Q: A tryptophan sits among lysines and arginines on a helix of this bacterial GIY-YIG domain-containing protein. How do mutations in a 68-residue minibinder fare against that surface?

The target is: MTDRWYLYLVRTASGNLYTGITTDVERRFAEHQAGAPKGARSLRGKGPLTLVFQTTAGDRSRALKLEWQLKRWPKARKEALINGEFSLPDGA

The starting binder is: YEEMDEDQLEDMADSAERFLREMRRRARYARRARGGAGGLSREERETDEELAREYREFYDFLRRRRAQ

This is the structural model for those sequences.
Amino acid sequence: MTDRWYLYLVRTASGNLYTGITTDVERRFAEHQAGAPKGARSLRGKGPLTLVFQTTAGDRSRALKLEWQLKRWPKARKEALINGEFSLPDGA
Amino acid sequence: YEEMDEDQLEDMADSAERFLREMRRRARYARRARGGAGGLSREERETDEELAREYREFYDFLRRRRAQ
């Protein structure tokens, strides 16, 4: 049985955005808030952190692909996604 | 890539490496499996190949930056 993956965006105190994937958004976000050793290095010391977006991403392969794609997006495009100006393709 | 700090670049490199490994696993599995639910569609394969090329370009960028 394939685990279900989610893609999410976290906003730092400075307003920057972090893209990640996980099978459990609540747990992973809590790890980021706690910092070392499990929280992402790029987010350490950047709190307070805010979870600003999450969506289903499908299986692991699709989630990894989405993560790579979104990490390459300019910030403004991620902001438009958060604001609901467009939707990600379903995990086809 | 030029606008990212070193922490963002490391996160990106980790993401690229995980995706590349997963693509390799999917390609091997698809060859052995039935062409059914576990396989990739033609569109998915073509998109993954394009992204793999972009990964190589990204790694080349990182190599140049770290050499400075």
């Amino acid at each position: 049985m394939t685990d279900r993956w989610y893609l999410y965006l976290v906003r730092t105190a400075s307003g920057n955005l972090y893209t990640g994937i996980t099978t459990d958004v609540e747990r992973r976000f809590a790890e980021h808030q706690a910092g070392a050793p499990k929280g992402a290095r790029s987010l350490r010391g950047k709190g307070p952190l805010t979870l600003v977006f999450q969506t289903t991403a499908g299986d692991r392969s699709r989630a990894l692909k989405l993560e790579w794609q979104l990490k390459r997006w300019p910030k403004a495009r991620k902001e438009a996604l958060i604001n609901g100006e467009f939707s990600l393709p379903d995990g086809a | 890539y030029e606008e990212m700090d070193e922490d963002q670049l490391e996160d990106m490199a980790d993401s690229a490496e995980r995706f590349l490994r997963e693509m390799r696993r999917r390609a091997r599995y698809a060859r052995r499996a039935r062409g059914g639910a576990g396989g990739l569609s033609r569109e998915e394969r073509e998109t993954d190949e394009e992204l793999a090329r972009e990964y190589r370009e990204f790694y080349d960028f990182l190599r140049r930056r770290r050499a400075q």

A: Every structure and every effect on binding here comes from computation, not experiment. Each candidate mutates the incumbent, the best binder so far, and is compared with it.

Q: What does Met12→Glu + Glu54→Asp do to affinity?

A: Nothing meaningful, by prediction. In the binder's first helix, Met12 lies against target Trp68, Lys71 and Arg72; glutamate keeps only Lys71, adding a salt bridge. In the second helix, Asp54 meets Trp68 more closely. The pose shifts toward contact with target Arg41, so gains may offset losses.

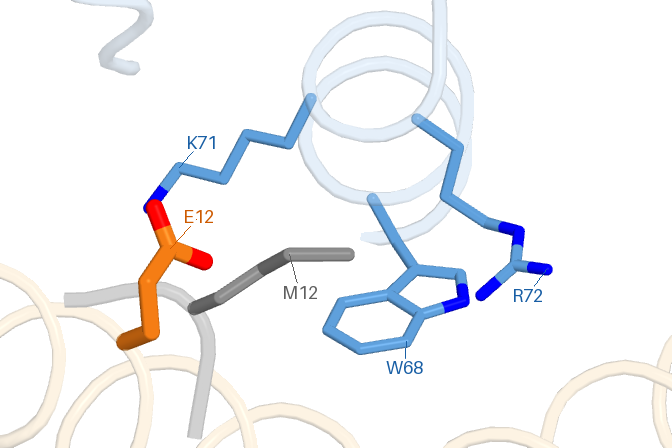
Met12→Glu near target Trp68, Lys71 and Arg72, with the old side chain gray, the new one orange and target residues blue. In every panel, a dashed line is a polar contact in that particular model; the description keeps to bonds found in a majority of the models.

Q: Does the Glu44→Ala variant retain less affinity than the incumbent?

A: No, it is predicted to retain about the same. Neither side chain at this second-helix position touches the target steadily. The starting binder remains the incumbent.

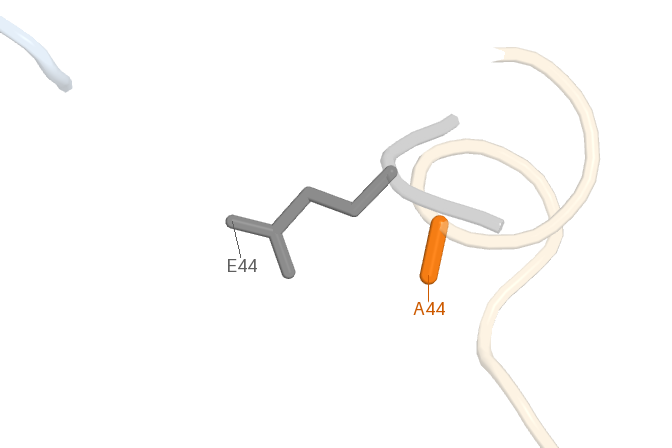
Glu44→Ala, with no target residue near enough to draw.

Q: Can I order Asp11→Leu without worrying about losing binding?

A: No, binding is expected to drop. Asp11, in the first helix, rests against Tyr18 on a target strand. With leucine the complex cannot be placed reliably, so any explanation is tentative, but a purely hydrophobic side chain may suit this spot poorly.

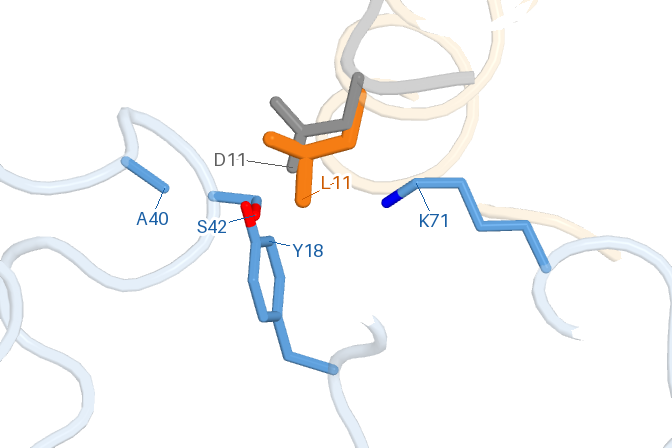
Asp11→Leu laid onto the earlier pose, near target Tyr18, Ser42 and Lys71.

Q: Rate Asp11→Tyr: helps, hurts, or neutral?

A: Neutral, as modelled, so Asp11 stays. Tyrosine keeps the contact with target Tyr18, reaches Thr19 and Lys71, and hydrogen-bonds to the Thr19 backbone. This suggests the position tolerates bulk when it comes with a polar group.

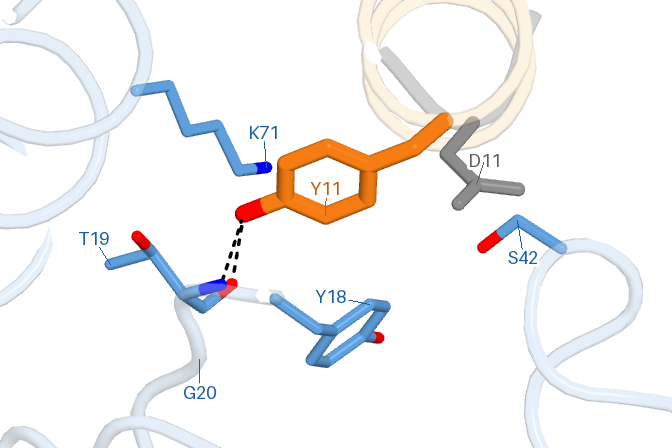
Asp11→Tyr beside target Tyr18, Thr19 and Lys71.

Q: Is binding preserved, improved, or reduced following Tyr1→Phe + Glu54→Leu?

A: Improved, in the prediction, and this becomes the incumbent. Tyr1, at the binder's N-terminus, and Glu54 only graze target Trp68, whereas both replacements settle against it. Nonpolar side chains plausibly suit its broad indole ring, though neither mutation can be credited alone.

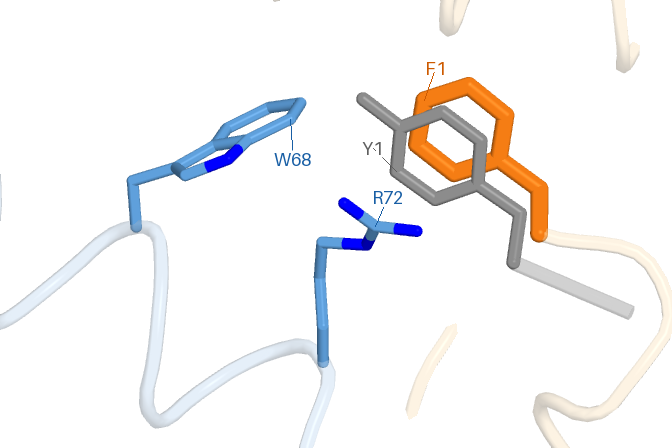
Tyr1→Phe beside target Trp68 and Arg72.

Q: What does Arg25→Ala do to affinity?

A: Predicted affinity holds steady, and Arg25 stays. This first-helix position makes no lasting target contact either way. A salt bridge appears between binder Glu17 and target Arg41, without evident benefit.

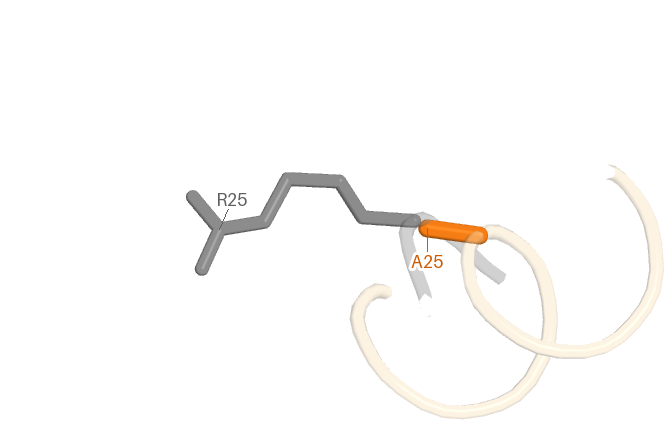
Arg25→Ala, with no target residue near enough to draw.

Q: Does the Thr47→His + Asp48→Met variant retain less affinity than the incumbent?

A: Yes, it is predicted to retain less. In the second helix, Thr47 fits against target Ser61 and Lys65, but histidine keeps only Ser61. Methionine trades Asp48's salt bridge to target Arg60 for contact with Leu64. Either loss could be responsible.

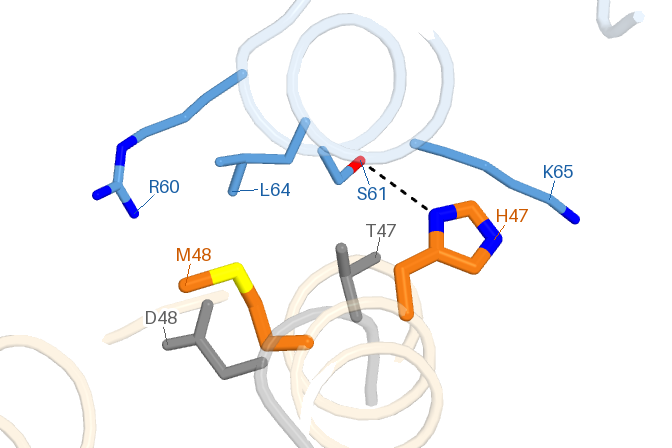
Thr47→His + Asp48→Met near target Arg60, Ser61, Leu64 and Lys65.

Q: Can I order Glu43→Arg + Asp60→Arg without worrying about binding?

A: Yes, binding is predicted to improve, and both are carried forward. Glu43, in the second helix, sits near the like-charged target Asp59; arginine forms a salt bridge there and touches Ser61. Binder Glu50 also pairs with target Lys65. Binder position 60 has no steady contact before or after, making 43 the likelier contributor, though it is not isolated.

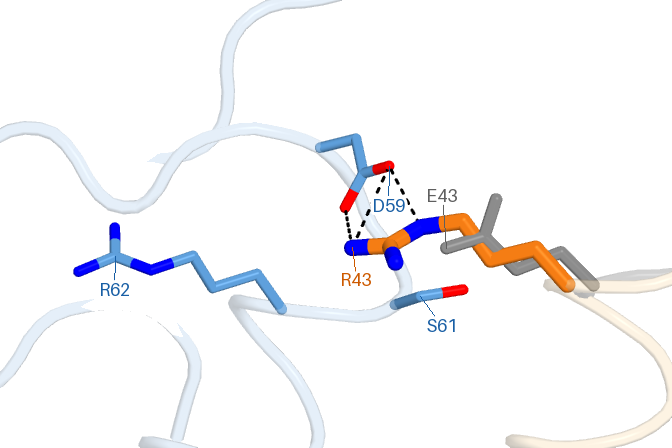
Glu43→Arg near target Asp59, Ser61 and Arg62.

Q: Does Arg26→Leu + Thr47→Ser help, hurt, or do neither?

A: It is computed to be neutral, so the incumbent stands. Leu26 removes a first-helix positive charge from beside target Arg60. Serine gives up Thr47's hydrogen bond to target Ser61 and its packing against Leu64 and Lys65, and the binder's Glu50 salt bridge goes too. Relief of repulsion may balance those losses.

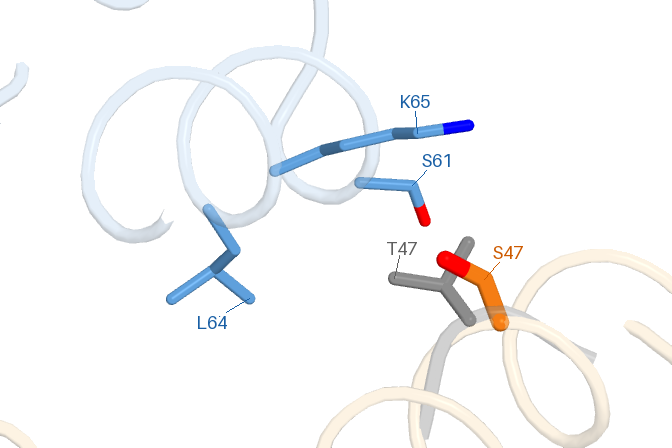
Thr47→Ser near target Ser61, Leu64 and Lys65.

Q: Is binding preserved, improved, or reduced following Ala16→Gly?

A: Predicted binding improves, giving a new incumbent. Neither residue at this first-helix position contacts the target steadily. Binder Gln8 gains a hydrogen bond to the target's Arg72 backbone, while Thr47 loses touch with Lys65. The contacts don't really explain the gain, and glycine usually destabilizes helices.

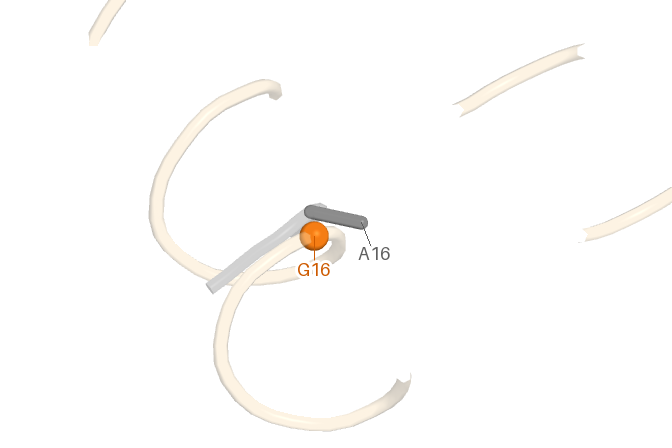
Ala16→Gly, with no target residue near enough to draw.

Q: What does Leu51→Trp do to affinity?

A: It lowers predicted affinity. Leu51, in the second helix, leans on target Trp68, and tryptophan extends that contact to Leu64 and Lys65. But binder Arg43 loses target Ser61, binder Thr47 loses Leu64, and binder Glu10 loses its salt bridge to Lys46. The larger ring may crowd its neighbors out of place.

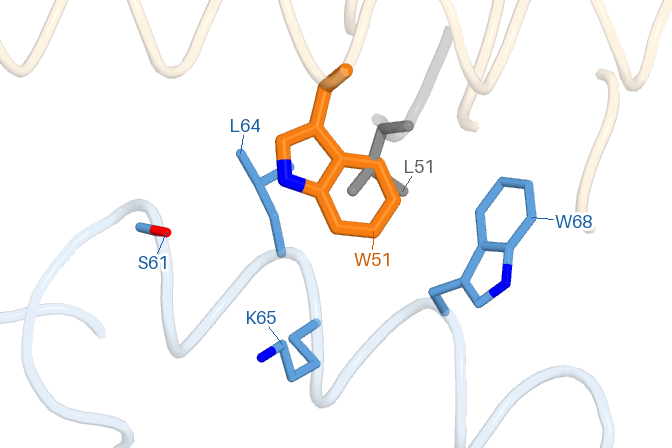
Leu51→Trp beside target Leu64, Lys65 and Trp68.

Q: Does the Met4→Phe + Arg43→Glu variant retain less affinity than the incumbent?

A: Yes, less, according to the prediction. Near the N-terminus, Phe4 lies against target Arg72 just as methionine does. Glu43 turns the salt bridge with target Asp59 back into a like-charge encounter, and the binder's Glu50 bridge disappears. Charge reversal is the likelier cause, although Phe4 may contribute.

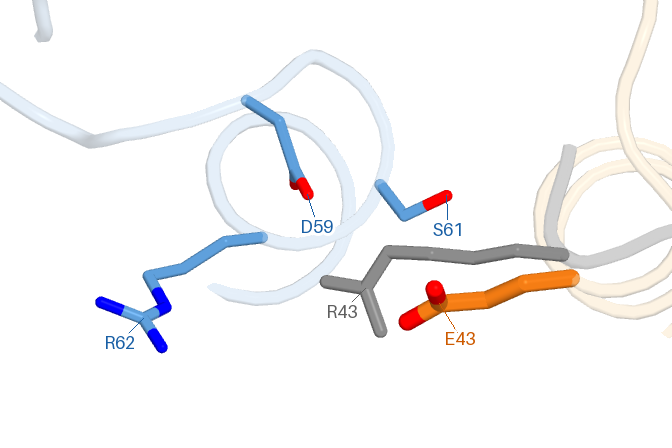
Arg43→Glu near target Asp59, Ser61 and Arg62.

Q: Can I order Phe19→Glu + Tyr55→Phe without worrying about binding?

A: No, predicted binding falls sharply, and no dependable pose emerges. In the incumbent, first-helix Phe19 covers target Leu64 and second-helix Tyr55 lies against Trp68. Putting a charge against leucine seems more disruptive than removing a hydroxyl, but the pair leaves that unresolved.

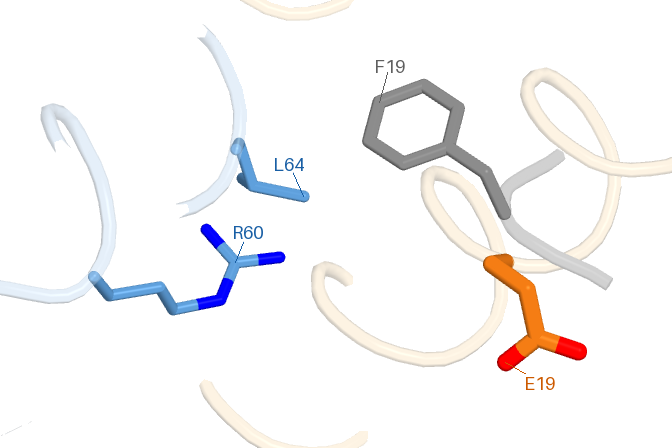
Phe19→Glu laid onto the earlier pose, near target Arg60 and Leu64.

Q: How would you rate Arg43→Phe + Leu54→His?

A: It hurts, as modelled. Phenylalanine cannot form the salt bridge to target Asp59 and finds no steady contact, while binder Thr47 loses its hydrogen bond to Ser61. His54 still touches target Trp68. This again fits a preference for positive charge at 43, without clearing the histidine.

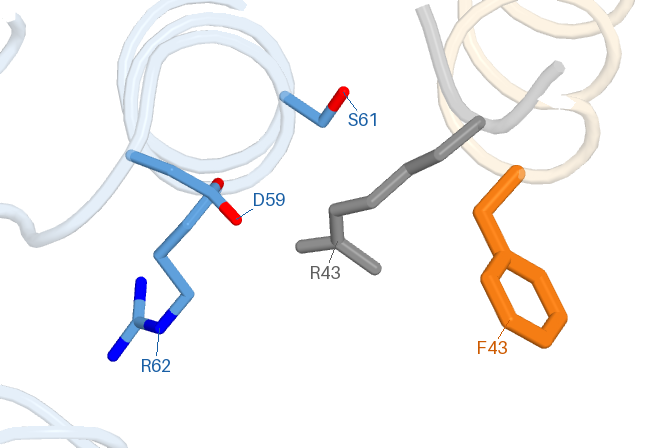
Arg43→Phe near target Asp59, Ser61 and Arg62.

Q: Is binding preserved, improved, or reduced following Asp14→Glu + Leu54→Glu?

A: Preserved, by prediction, so neither is kept. The pose shifts, and first-helix position 14 loses target Arg41 and Ser42, which binder Asp7 picks up. Glu54 leaves target Trp68 for a salt bridge with Arg72, and binder Phe1 also lets go of Trp68. Charge pairing may compensate for lost packing.

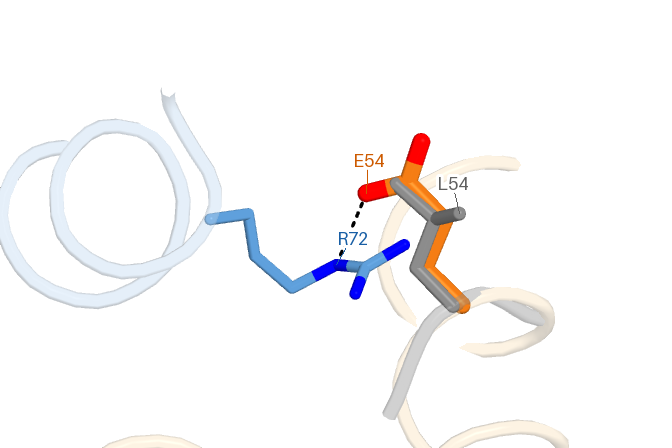
Leu54→Glu beside target Arg72.

Q: What does Asp11→Leu + Asp14→Val do to affinity?

A: It lowers computed affinity. In the incumbent, Asp11 touches target Tyr18 and forms a salt bridge with Lys71; leucine merely brushes Leu17 and Ser42. Valine loses Asp14's contacts with target Arg41 and Ser42. This agrees with the earlier result for Leu11 alone, leaving valine's share uncertain.

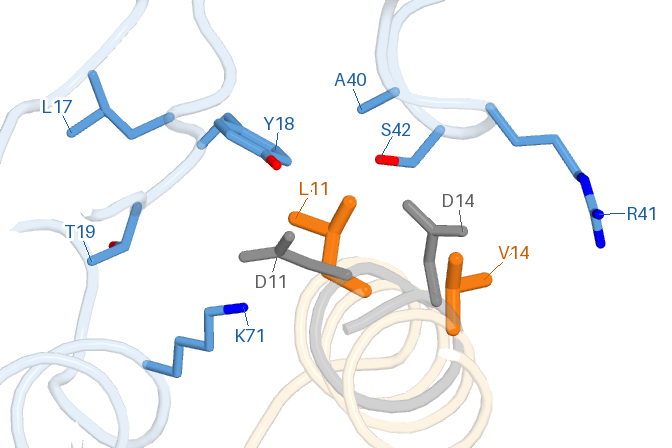
Asp11→Leu + Asp14→Val near target Tyr18, Arg41, Ser42 and Lys71.

Q: Does the Phe1→Leu + Glu50→Gln variant retain less affinity than the incumbent?

A: No, predicted affinity is about the same, and the incumbent stays. Leu1 leaves target Trp68 and only skims Arg72, while neutral Gln50 gives up the second helix's salt bridge to target Lys65. Both contacts therefore seem dispensable here.

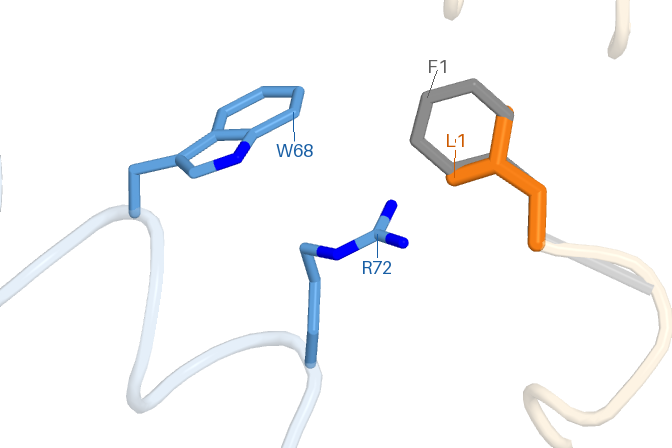
Phe1→Leu near target Trp68 and Arg72.

Q: Can I order Ser15→Asn without worrying about binding?

A: Yes, binding is expected to improve, and this becomes the incumbent. Ser15, in the first helix, hydrogen-bonds to target Lys71. Asparagine bonds to Glu67 instead while still resting against Lys71, and binder Asp11 gains a hydrogen bond to target Ser42. The amide's longer reach plausibly outweighs contacts lost by binder Gln8, Glu10 and Asp11.

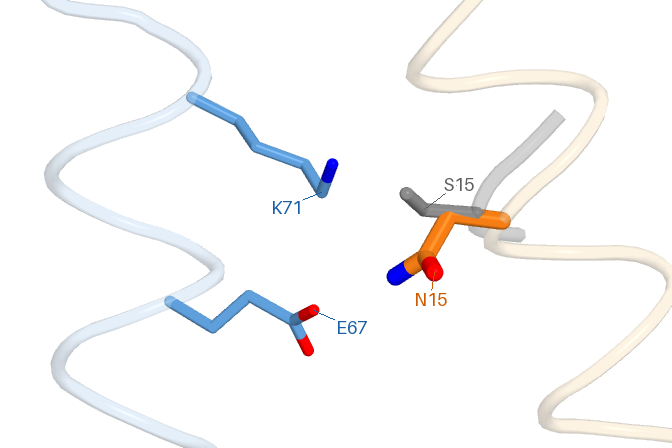
Ser15→Asn beside target Glu67 and Lys71.

Q: Rate Thr47→Gln: helps, hurts, or neutral?

A: It hurts predicted binding. Glutamine keeps the hydrogen bond to target Ser61 but loses the packing against Leu64 and Lys65. Binder Arg43 also loses Ser61, and the Glu50 salt bridge breaks. Given the histidine and serine candidates, this spot may prefer a small side chain.

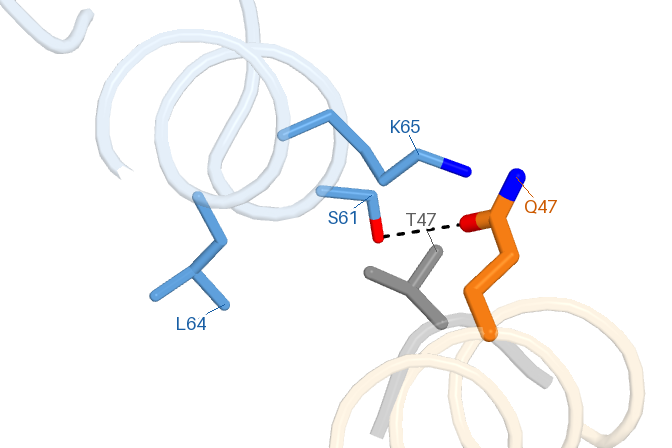
Thr47→Gln near target Ser61, Leu64 and Lys65.

Q: Which design comes out best overall?

A: The one carrying Tyr1→Phe + Ser15→Asn + Ala16→Gly + Glu43→Arg + Glu54→Leu + Asp60→Arg. Its predicted binding is far better than the starting binder's, and its interface is modelled with confidence.

Its sequence is: FEEMDEDQLEDMADNGERFLREMRRRARYARRARGGAGGLSRRERETDEELARLYREFYRFLRRRRAQ

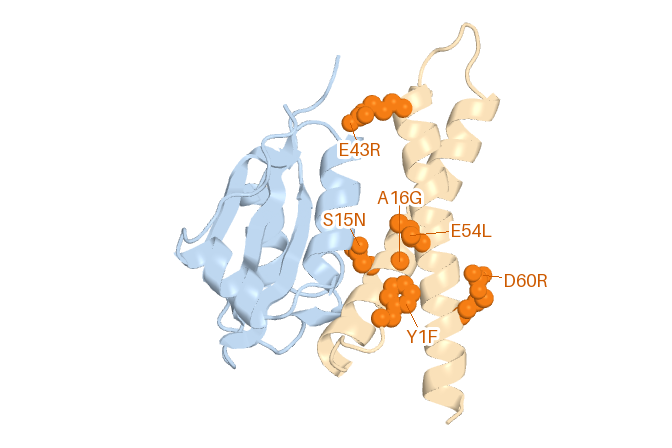
The final complex, with the target pale blue, the binder pale orange and the side chains that differ from the start as orange spheres.

Q: What does this target want from a binder?

A: The predictions favor a largely nonpolar core, with binder Phe1, Met12, Leu51, Leu54 and Tyr55 around target Trp68, and Phe19 over Leu64. Positions 1, 12 and 54 tolerate some substitution, the latter two even acids that reach nearby lysine or arginine.

Around that core, they favor matched polar groups: binder Arg43 opposite target Asp59, Asn15 bonding to Glu67, and a compact Thr47 at Ser61. Position 11 suits aspartate or tyrosine near target Tyr18 and Lys71. Binder Asp14 and Glu17 pair with target Arg41, and Asp48 with target Arg60, though none is tested alone. Gly16 is favored for unclear reasons.

The predictions argue against leucine at 11, tryptophan at 51 and glutamine at 47. On the weaker evidence of paired mutations, they also discourage charge at 19, histidine at 47 and loss of the positive charge at 43.